Substitutions in a minibinder against a bacterial ABM domain-containing protein

The target is an ABM domain-containing protein from bacteria.

Target sequence: MITVLASITVKDGSMEEFLRIFKENVSAVLAEEGCIEYYPAIDTRTDLPPQIYQENTVTIIEKWQSLAALKAHLATAHMLAYKEATASMLETLSLKILENA

Starting binder: MEEKIKEVFKKFKEFDYDELYDKVIDLFEELGVPKKKSKGIFASVYSLIKKGNAEGVEKVLKAAGVKSYKKFIDGLDEILEKLKKQ

Predicted structure:
């Protein structure tokens, strides 16, 4: 089992369009072999230290049955379409690929 | 062909996402894109066209299995002309 946390900061004013493109793609991703979880999340402000709060940032929360499933996911047409359409909206992207400890 | 693409993209920008949604999804299915993938493909293509990124549209269409960019542009132009008459 592979957990992925993708942290994507978008340019000011791009969040609504970014989420529309992302969300329209979610059902296709959930139908992929080996996809267990796949959804976007945004930061919520709390009074809990030591919270880090990042504006204009989407965290994609993913679980895949295997690394092979994750690699196949990245090669799909709908992921290529998403990357092409959103490329101009991105300021930063970081990717954590994790396994159970 | 470049001038045709620019003209069609300009017309496309006159309509909103909801006006285009069902019609363009039907066009994708006609061109061989599986229905379950067409929503995400349309969301991406809509954004690329609004930005004038013809190269990005072509890449997405090829990856989605659309063999002819020209057929997409012609089909889209037909949709847009019908929408203008309403």
């Amino acid at each position: 089992m592979i957990t992925v946390l993708a942290s994507i900061t978008v340019k000011d004013g791009s969040m609504e369009e970014f989420l529309r493109i992302f969300k329209e793609n979610v059902s296709a991703v959930l139908a992929e072999e080996g996809c267990i979880e796949y959804y976007p999340a945004i930061d919520t402000r709390t009074d809990l230290p030591p919270q880090i709060y990042q504006e204009n940032t989407v965290t994609i929360i993913e679980k895949w049955q295997s690394l092979a499933a994750l690699k196949a996911h990245l090669a799909t047409a709908h992921m290529l379409a998403y990357k092409e359409a959103t490329a101009s909206m991105l300021e930063t992207l970081s990717l954590k690929i994790l396994e159970n400890a | 062909m470049e001038e045709k693409i620019k003209e069609v993209f300009k017309k496309f920008k006159e309509f909103d996402y909801d006006e285009l949604y069902d019609k363009v999804i039907d066009l994708f299915e006609e061109l061989g894109v599986p229905k379950k993938k067409s929503k995400g493909i349309f969301a991406s293509v809509y954004s690329l066209i609004k930005k004038g990124n013809a190269e990005g549209v072509e890449k997405v269409l090829k990856a989605a299995g659309v063999k002819s960019y020209k057929k997409f542009i012609d089909g889209l132009d037909e949709i847009l002309e019908k929408l203008k008459k309403q």

All structures and binding outcomes here are computed predictions, with no experiment behind them.

1. Lys37Tyr changes a helix 3 residue of the starting binder that only grazes target His78. In simulations of the complex, the mutant binds more favorably than the starting binder and becomes the working design, the base for further mutants. Tyr37 rests against target Ala28 and His78, probably because its ring offers them a broader, more rigid surface than a flexible lysine does.

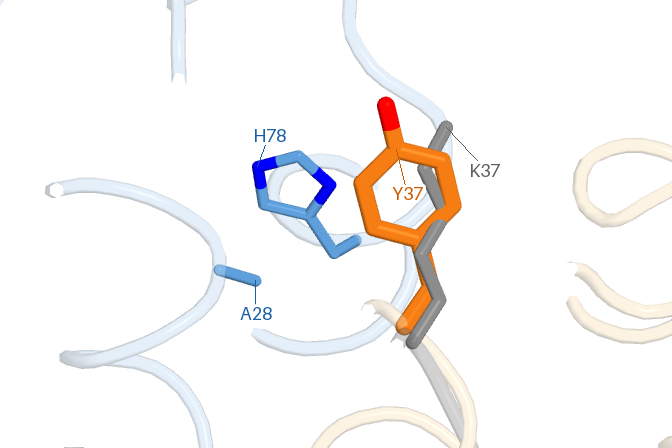
Lys37Tyr beside target Ala28 and His78, with the old side chain in gray, the new one in orange and target residues in blue. Each close-up shows one of several predicted models, with close polar atoms joined by dashes; the text goes by what most predictions agree on, which may be fewer bonds.

2. Ala64Gln/Ile79Val alters a helix 4 alanine that brushes target Ala77 and a helix 5 isoleucine with no lasting target contact. With this pair, the binder is predicted to bind far less tightly than the working design, and the mutant is dropped. It cannot be placed reliably on the target. The original contacts do not explain the loss, and neither substitution can be singled out.

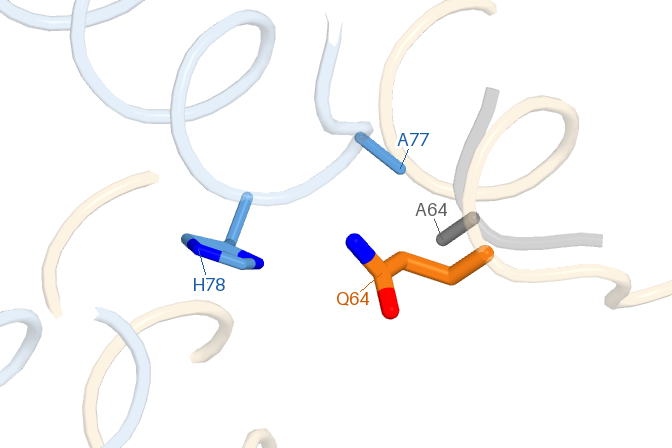
Ala64Gln with target Ala77 and His78.

3. Lys39Phe puts an aromatic ring on helix 3, where the lysine lightly touches target Glu24. The modelled mutant looks like a much worse binder than the working design and is set aside. No dependable bound arrangement emerges. A bulky, nonpolar ring may be a poor neighbor for the target's charged glutamate.

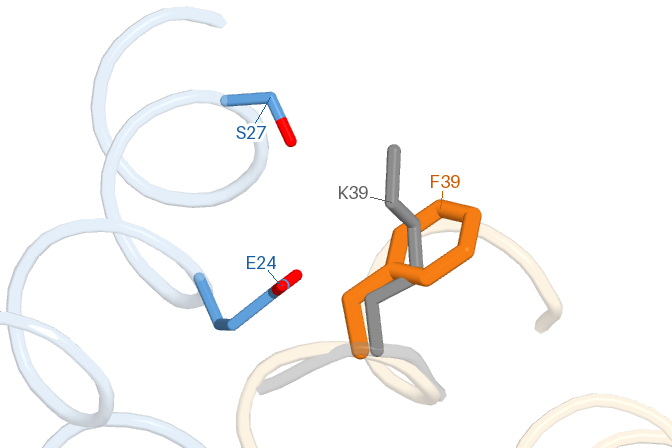
Lys39Phe laid onto the earlier design's pose, with target Glu24 and Ser27.

4. Ser44Ala removes the hydroxyl from a helix 3 serine that lies against target Ala81 and hydrogen-bonds to its backbone. In simulations, the mutant binds about as favorably as the working design, which keeps Ser44. Ala44 loses the hydrogen bond but still sits against target Ala81, suggesting that the close fit of a small side chain matters more here than the polar bond.

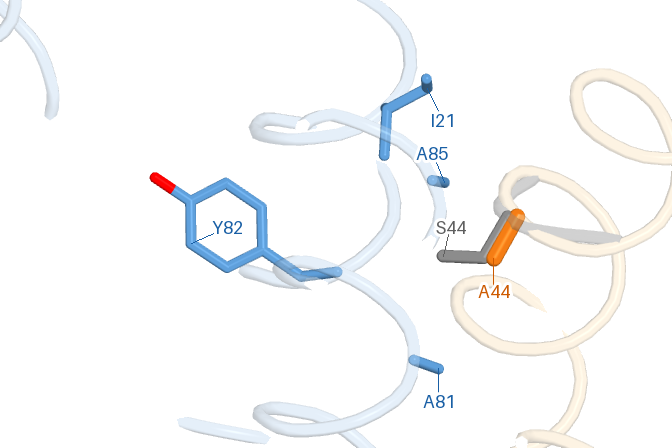
Ser44Ala with target Ile21, Ala81, Tyr82 and Ala85.

5. Lys39Pro replaces the helix 3 lysine that grazes target Glu24. With this substitution, the binder is predicted to bind about as tightly as before, and the working design is unchanged. Pro39 makes a similarly faint contact with target Glu24. The lysine's positive charge therefore seems dispensable, which points to the added ring as the trouble with Lys39Phe.

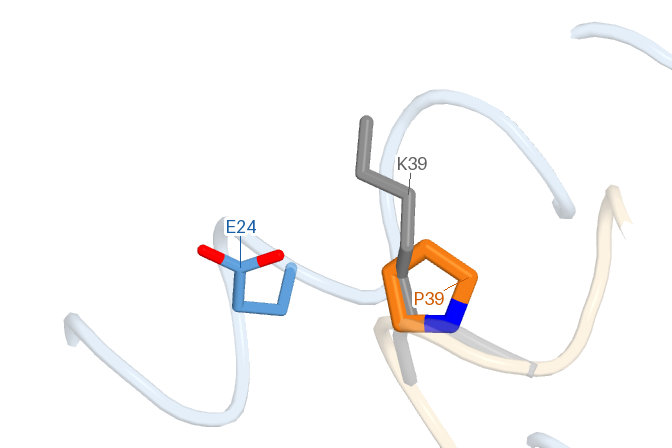
Lys39Pro next to target Glu24.

6. Ser38Gln/Leu48Met changes two helix 3 residues: a serine with no persistent target contact and a leucine that rests on target Glu84 and Ala85. The modelled mutant looks like a worse binder than the working design and is not kept. Gln38 stays off the target, while Met48 meets the same residues as the leucine. Branched leucine may fill this spot better than the more flexible methionine, although an effect of Gln38 cannot be excluded.

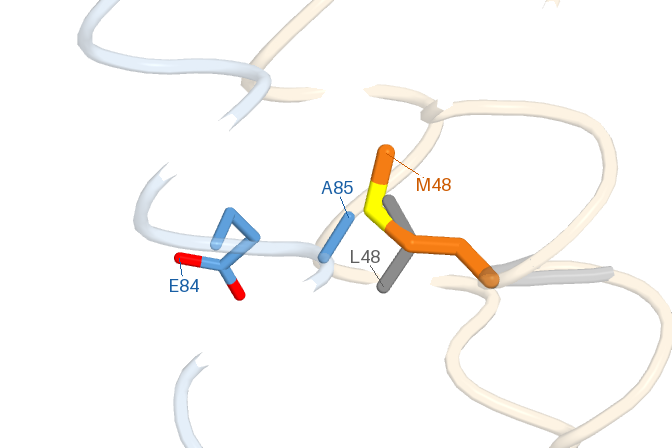
Leu48Met with target Glu84 and Ala85.

7. Tyr21Arg/Gly40Tyr replaces a helix 2 tyrosine that brushes target Glu24 and a helix 3 glycine that skims target Glu24 and Asn25. In simulations, the mutant binds far less favorably than the working design and is discarded. Its position on the target is uncertain. Glycine lets a helix approach another surface closely, so a tyrosine there may not fit, but the change at binder position 21 could also contribute.

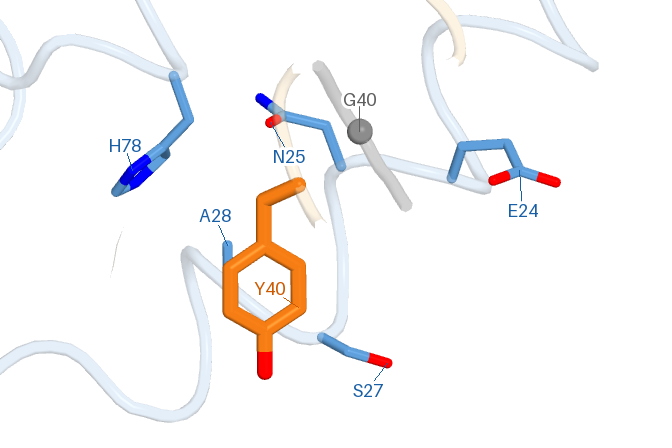
Gly40Tyr with target Glu24, Asn25, Ser27, Ala28 and His78.

8. Tyr21Met/Gly56Ile changes the same tyrosine near target Glu24, along with a helix 4 glycine in faint contact with target Glu84. With these substitutions, the binder is expected to bind far less tightly, so the working design stands. The prediction gives no reliable complex to inspect. Isoleucine may crowd the space that glycine leaves open, or the binder may need its Tyr21 ring, which this mutant and the previous one both lack.

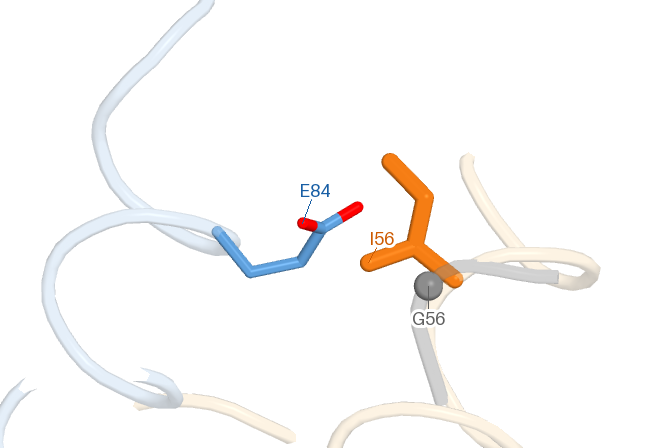
Gly56Ile laid onto the earlier design's pose, with target Glu84.

9. Gly40Gln/Lys59Arg alters the glycine beside target Glu24 and Asn25, and a helix 4 lysine that lies across target Leu80 and Glu84 and forms a salt bridge with the latter. The modelled mutant looks like a much worse binder than the working design and is dropped. It has no well-defined placement on the target. Arginine keeps the positive charge, and both mutants that enlarge binder Gly40 fare badly, so crowding there is plausible, though neither tests it alone.

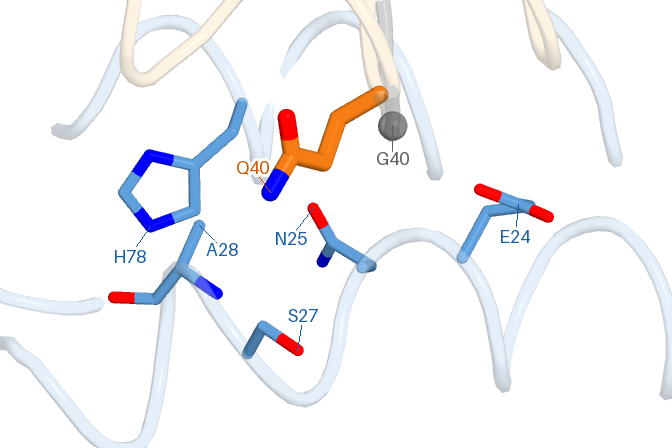
Gly40Gln with target Glu24, Asn25, Ser27, Ala28 and His78.

10. Lys39Val/Ala43Trp replaces the lysine that grazes target Glu24 and a helix 3 alanine nestled against target Ile21 and Glu24. In simulations, the mutant binds far less favorably than the working design and is not kept. No trustworthy bound structure results. Tryptophan is probably too large for a site occupied by a methyl group, and valine, which is poorly suited to helices, may add to the cost.

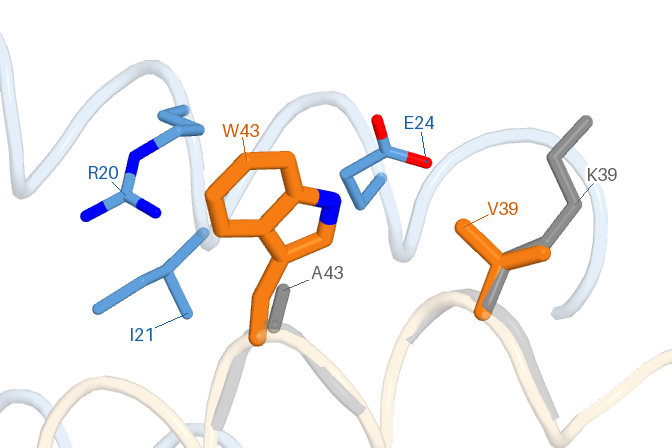
Lys39Val/Ala43Trp laid onto the earlier design's pose, with target Arg20, Ile21 and Glu24.

11. Ser44Ala/Lys51Gln changes the serine on target Ala81 and a helix 3 lysine that hydrogen-bonds to target Ser88 and the backbone of target Ala85. With this pair, the binder is predicted to bind far more tightly, and both substitutions join Tyr37 in the working design. Ala44 still rests on target Ala81, and Gln51 keeps the lysine's hydrogen-bond partners. Elsewhere, binder Ser47 gains contact with target Ile21, while binder Ala63 loses its packing against target Ala77. Since Ser44Ala alone makes little difference, the gain probably comes from Gln51, alone or together with Ala44. A shorter, neutral hydrogen-bonding side chain may let helix 3 seat better.

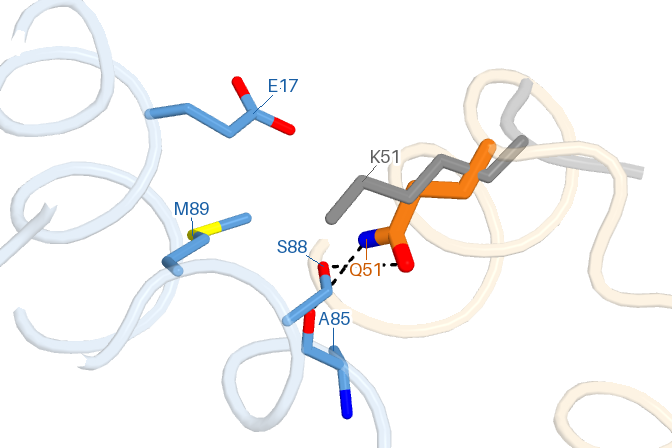
Lys51Gln with target Glu17, Ala85, Ser88 and Met89.

12. Lys39Pro/Ala64Gln alters two residues at the fringe of the interface, which lightly touch target Glu24 and Ala77, respectively. The modelled mutant looks like a better binder than the working design, and both substitutions are carried forward. Pro39 still grazes target Glu24, Gln64 brushes target His78 as well as Ala77, and binder Ala63 no longer rests on target Leu80. These small shifts do not clearly explain the gain. Pro39 is neutral in mutant 5 and Gln64 is part of the large loss in mutant 2, so their effects may depend on the surrounding sequence.

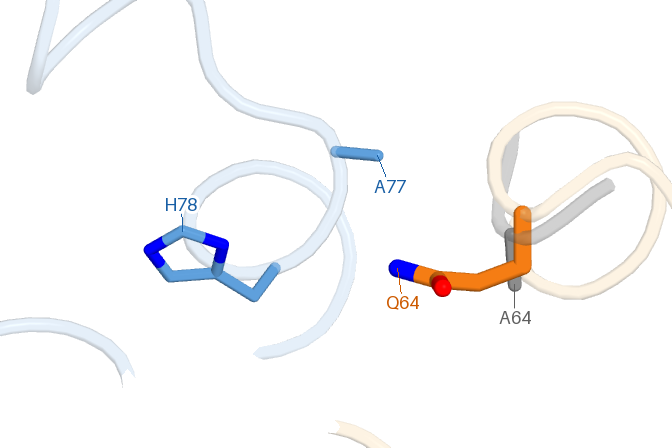
Ala64Gln beside target Ala77 and His78.

13. Gln51Lys restores the original lysine where glutamine hydrogen-bonds to target Ser88 and the backbone of target Ala85. In simulations, the mutant binds far less favorably than the working design, so Gln51 stays. Lysine bonds to the same partners, but binder Ser47 loses its contact with target Ile21. This single reversal isolates the importance of Gln51. Its advantage seems to lie in how helix 3 settles onto the target, since the Ser47 contact comes and goes with it.

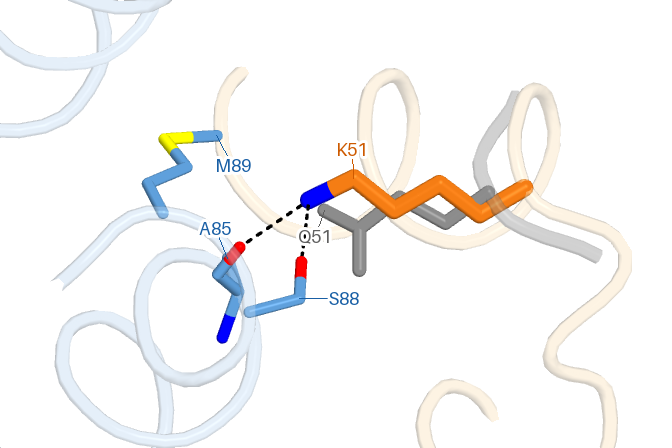
Gln51Lys with target Ala85, Ser88 and Met89.

14. Tyr17Gly/Pro39Gln replaces a helix 2 tyrosine that lies against target Arg20 and the proline that skims target Glu24. With these substitutions, the binder is predicted to bind far less tightly than the working design, and neither is kept. Gly17 makes no lasting target contact, while Gln39 presses against target Glu24 and hydrogen-bonds to it. Binder Ala43 gains a backbone hydrogen bond to target Arg20 but loses its packing against target Ile21, and a backbone-to-backbone hydrogen bond between binder Gly40 and target Glu24 disappears. The new polar bonds apparently cannot make up for the missing ring and the disturbed fit of helix 3, though the two substitutions are not separated.

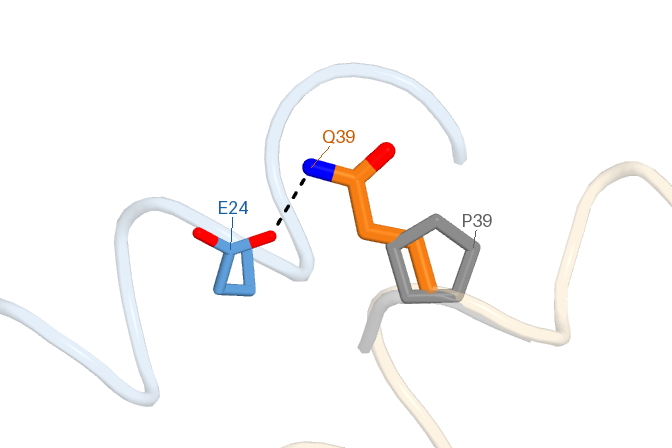
Pro39Gln next to target Glu24.

15. Lys23Gly removes a helix 2 side chain that has no persistent contact with the target. The modelled mutant looks like neither a better nor a worse binder than the working design, which keeps Lys23. Gly23 also stays clear of the target, which probably explains the indifference, even though glycine generally makes helices less stable.

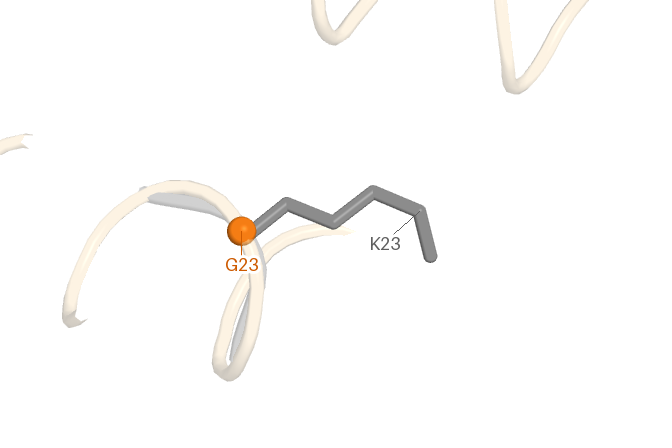
Lys23Gly, with no target residue close enough to be drawn.

16. Lys13Arg/Ile79Val makes conservative changes in helices 1 and 5, at positions that do not engage the target. In simulations, the mutant binds about as favorably as the working design and is not adopted. Neither new residue forms a lasting target contact. Val79 is tolerated here and Gln64 is already present, so the loss when they are paired in mutant 2 remains unexplained.

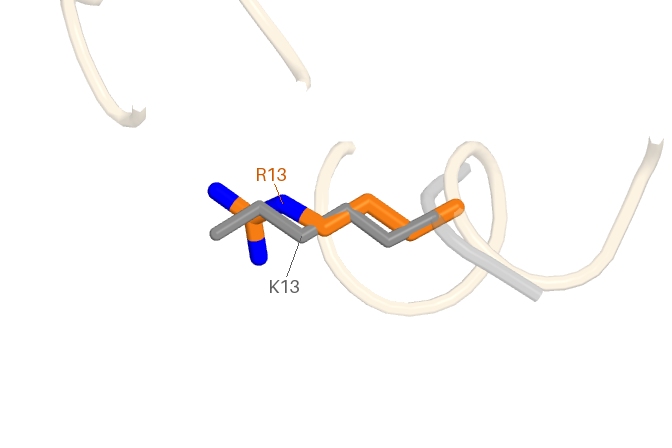
Lys13Arg, with no target residue near enough to be shown.

The best design overall is mutant 12, which carries Lys37Tyr/Lys39Pro/Ser44Ala/Lys51Gln/Ala64Gln. It is predicted to bind far better than the starting binder, and its interface is modelled with confidence.

Final binder: MEEKIKEVFKKFKEFDYDELYDKVIDLFEELGVPKKYSPGIFAAVYSLIKQGNAEGVEKVLKAQGVKSYKKFIDGLDEILEKLKKQ

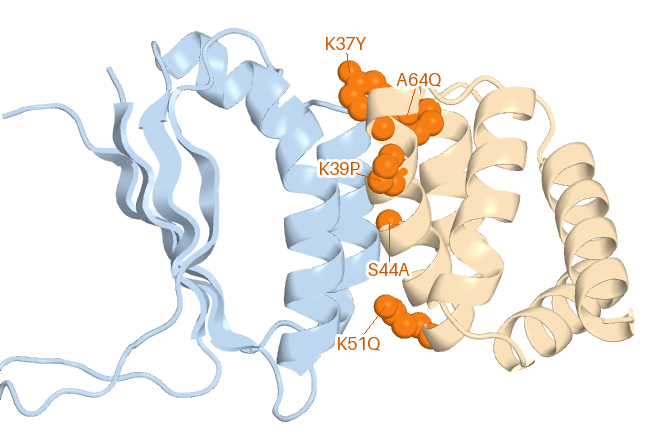
The whole final complex, with the target in pale blue, the binder in pale orange and the side chains that differ from the start as orange spheres.

The predictions favor a binder whose helix 3 lies closely against the target's helical surface, spanning target Glu17 to Ala28 and Ala77 to Met89. The best-supported choices are tyrosine at binder position 37, whose ring covers target Ala28 and His78, and neutral glutamine at position 51, which hydrogen-bonds to target Ala85 and Ser88. Between them, the favored binder residues are small: Gly40 bonds backbone to backbone with target Glu24, Ala43 fits against target Ile21 and Glu24, Ala44 rests on target Ala81, and Ser47 hydrogen-bonds to target Glu17 while touching target Ile21.

Around this core, binder Leu48 covers target Glu84 and Ala85, and binder Tyr17 lies against target Arg20. From helix 4, Lys59 contacts target Leu80 and pairs its charge with target Glu84, while Val60 adds nonpolar packing against target Ala81 and Glu84. The changes tried at binder positions 13 and 23, away from the target, make little predicted difference.

The predictions most directly disfavor lysine at binder position 51 and phenylalanine at position 39. On the weaker evidence of paired substitutions, they also argue against enlarging binder Gly40, Ala43 or Gly56, removing the ring of Tyr17 or Tyr21, and exchanging Leu48 for methionine. Overall, they appear to reward a close fit of helix 3 more than added hydrogen bonds.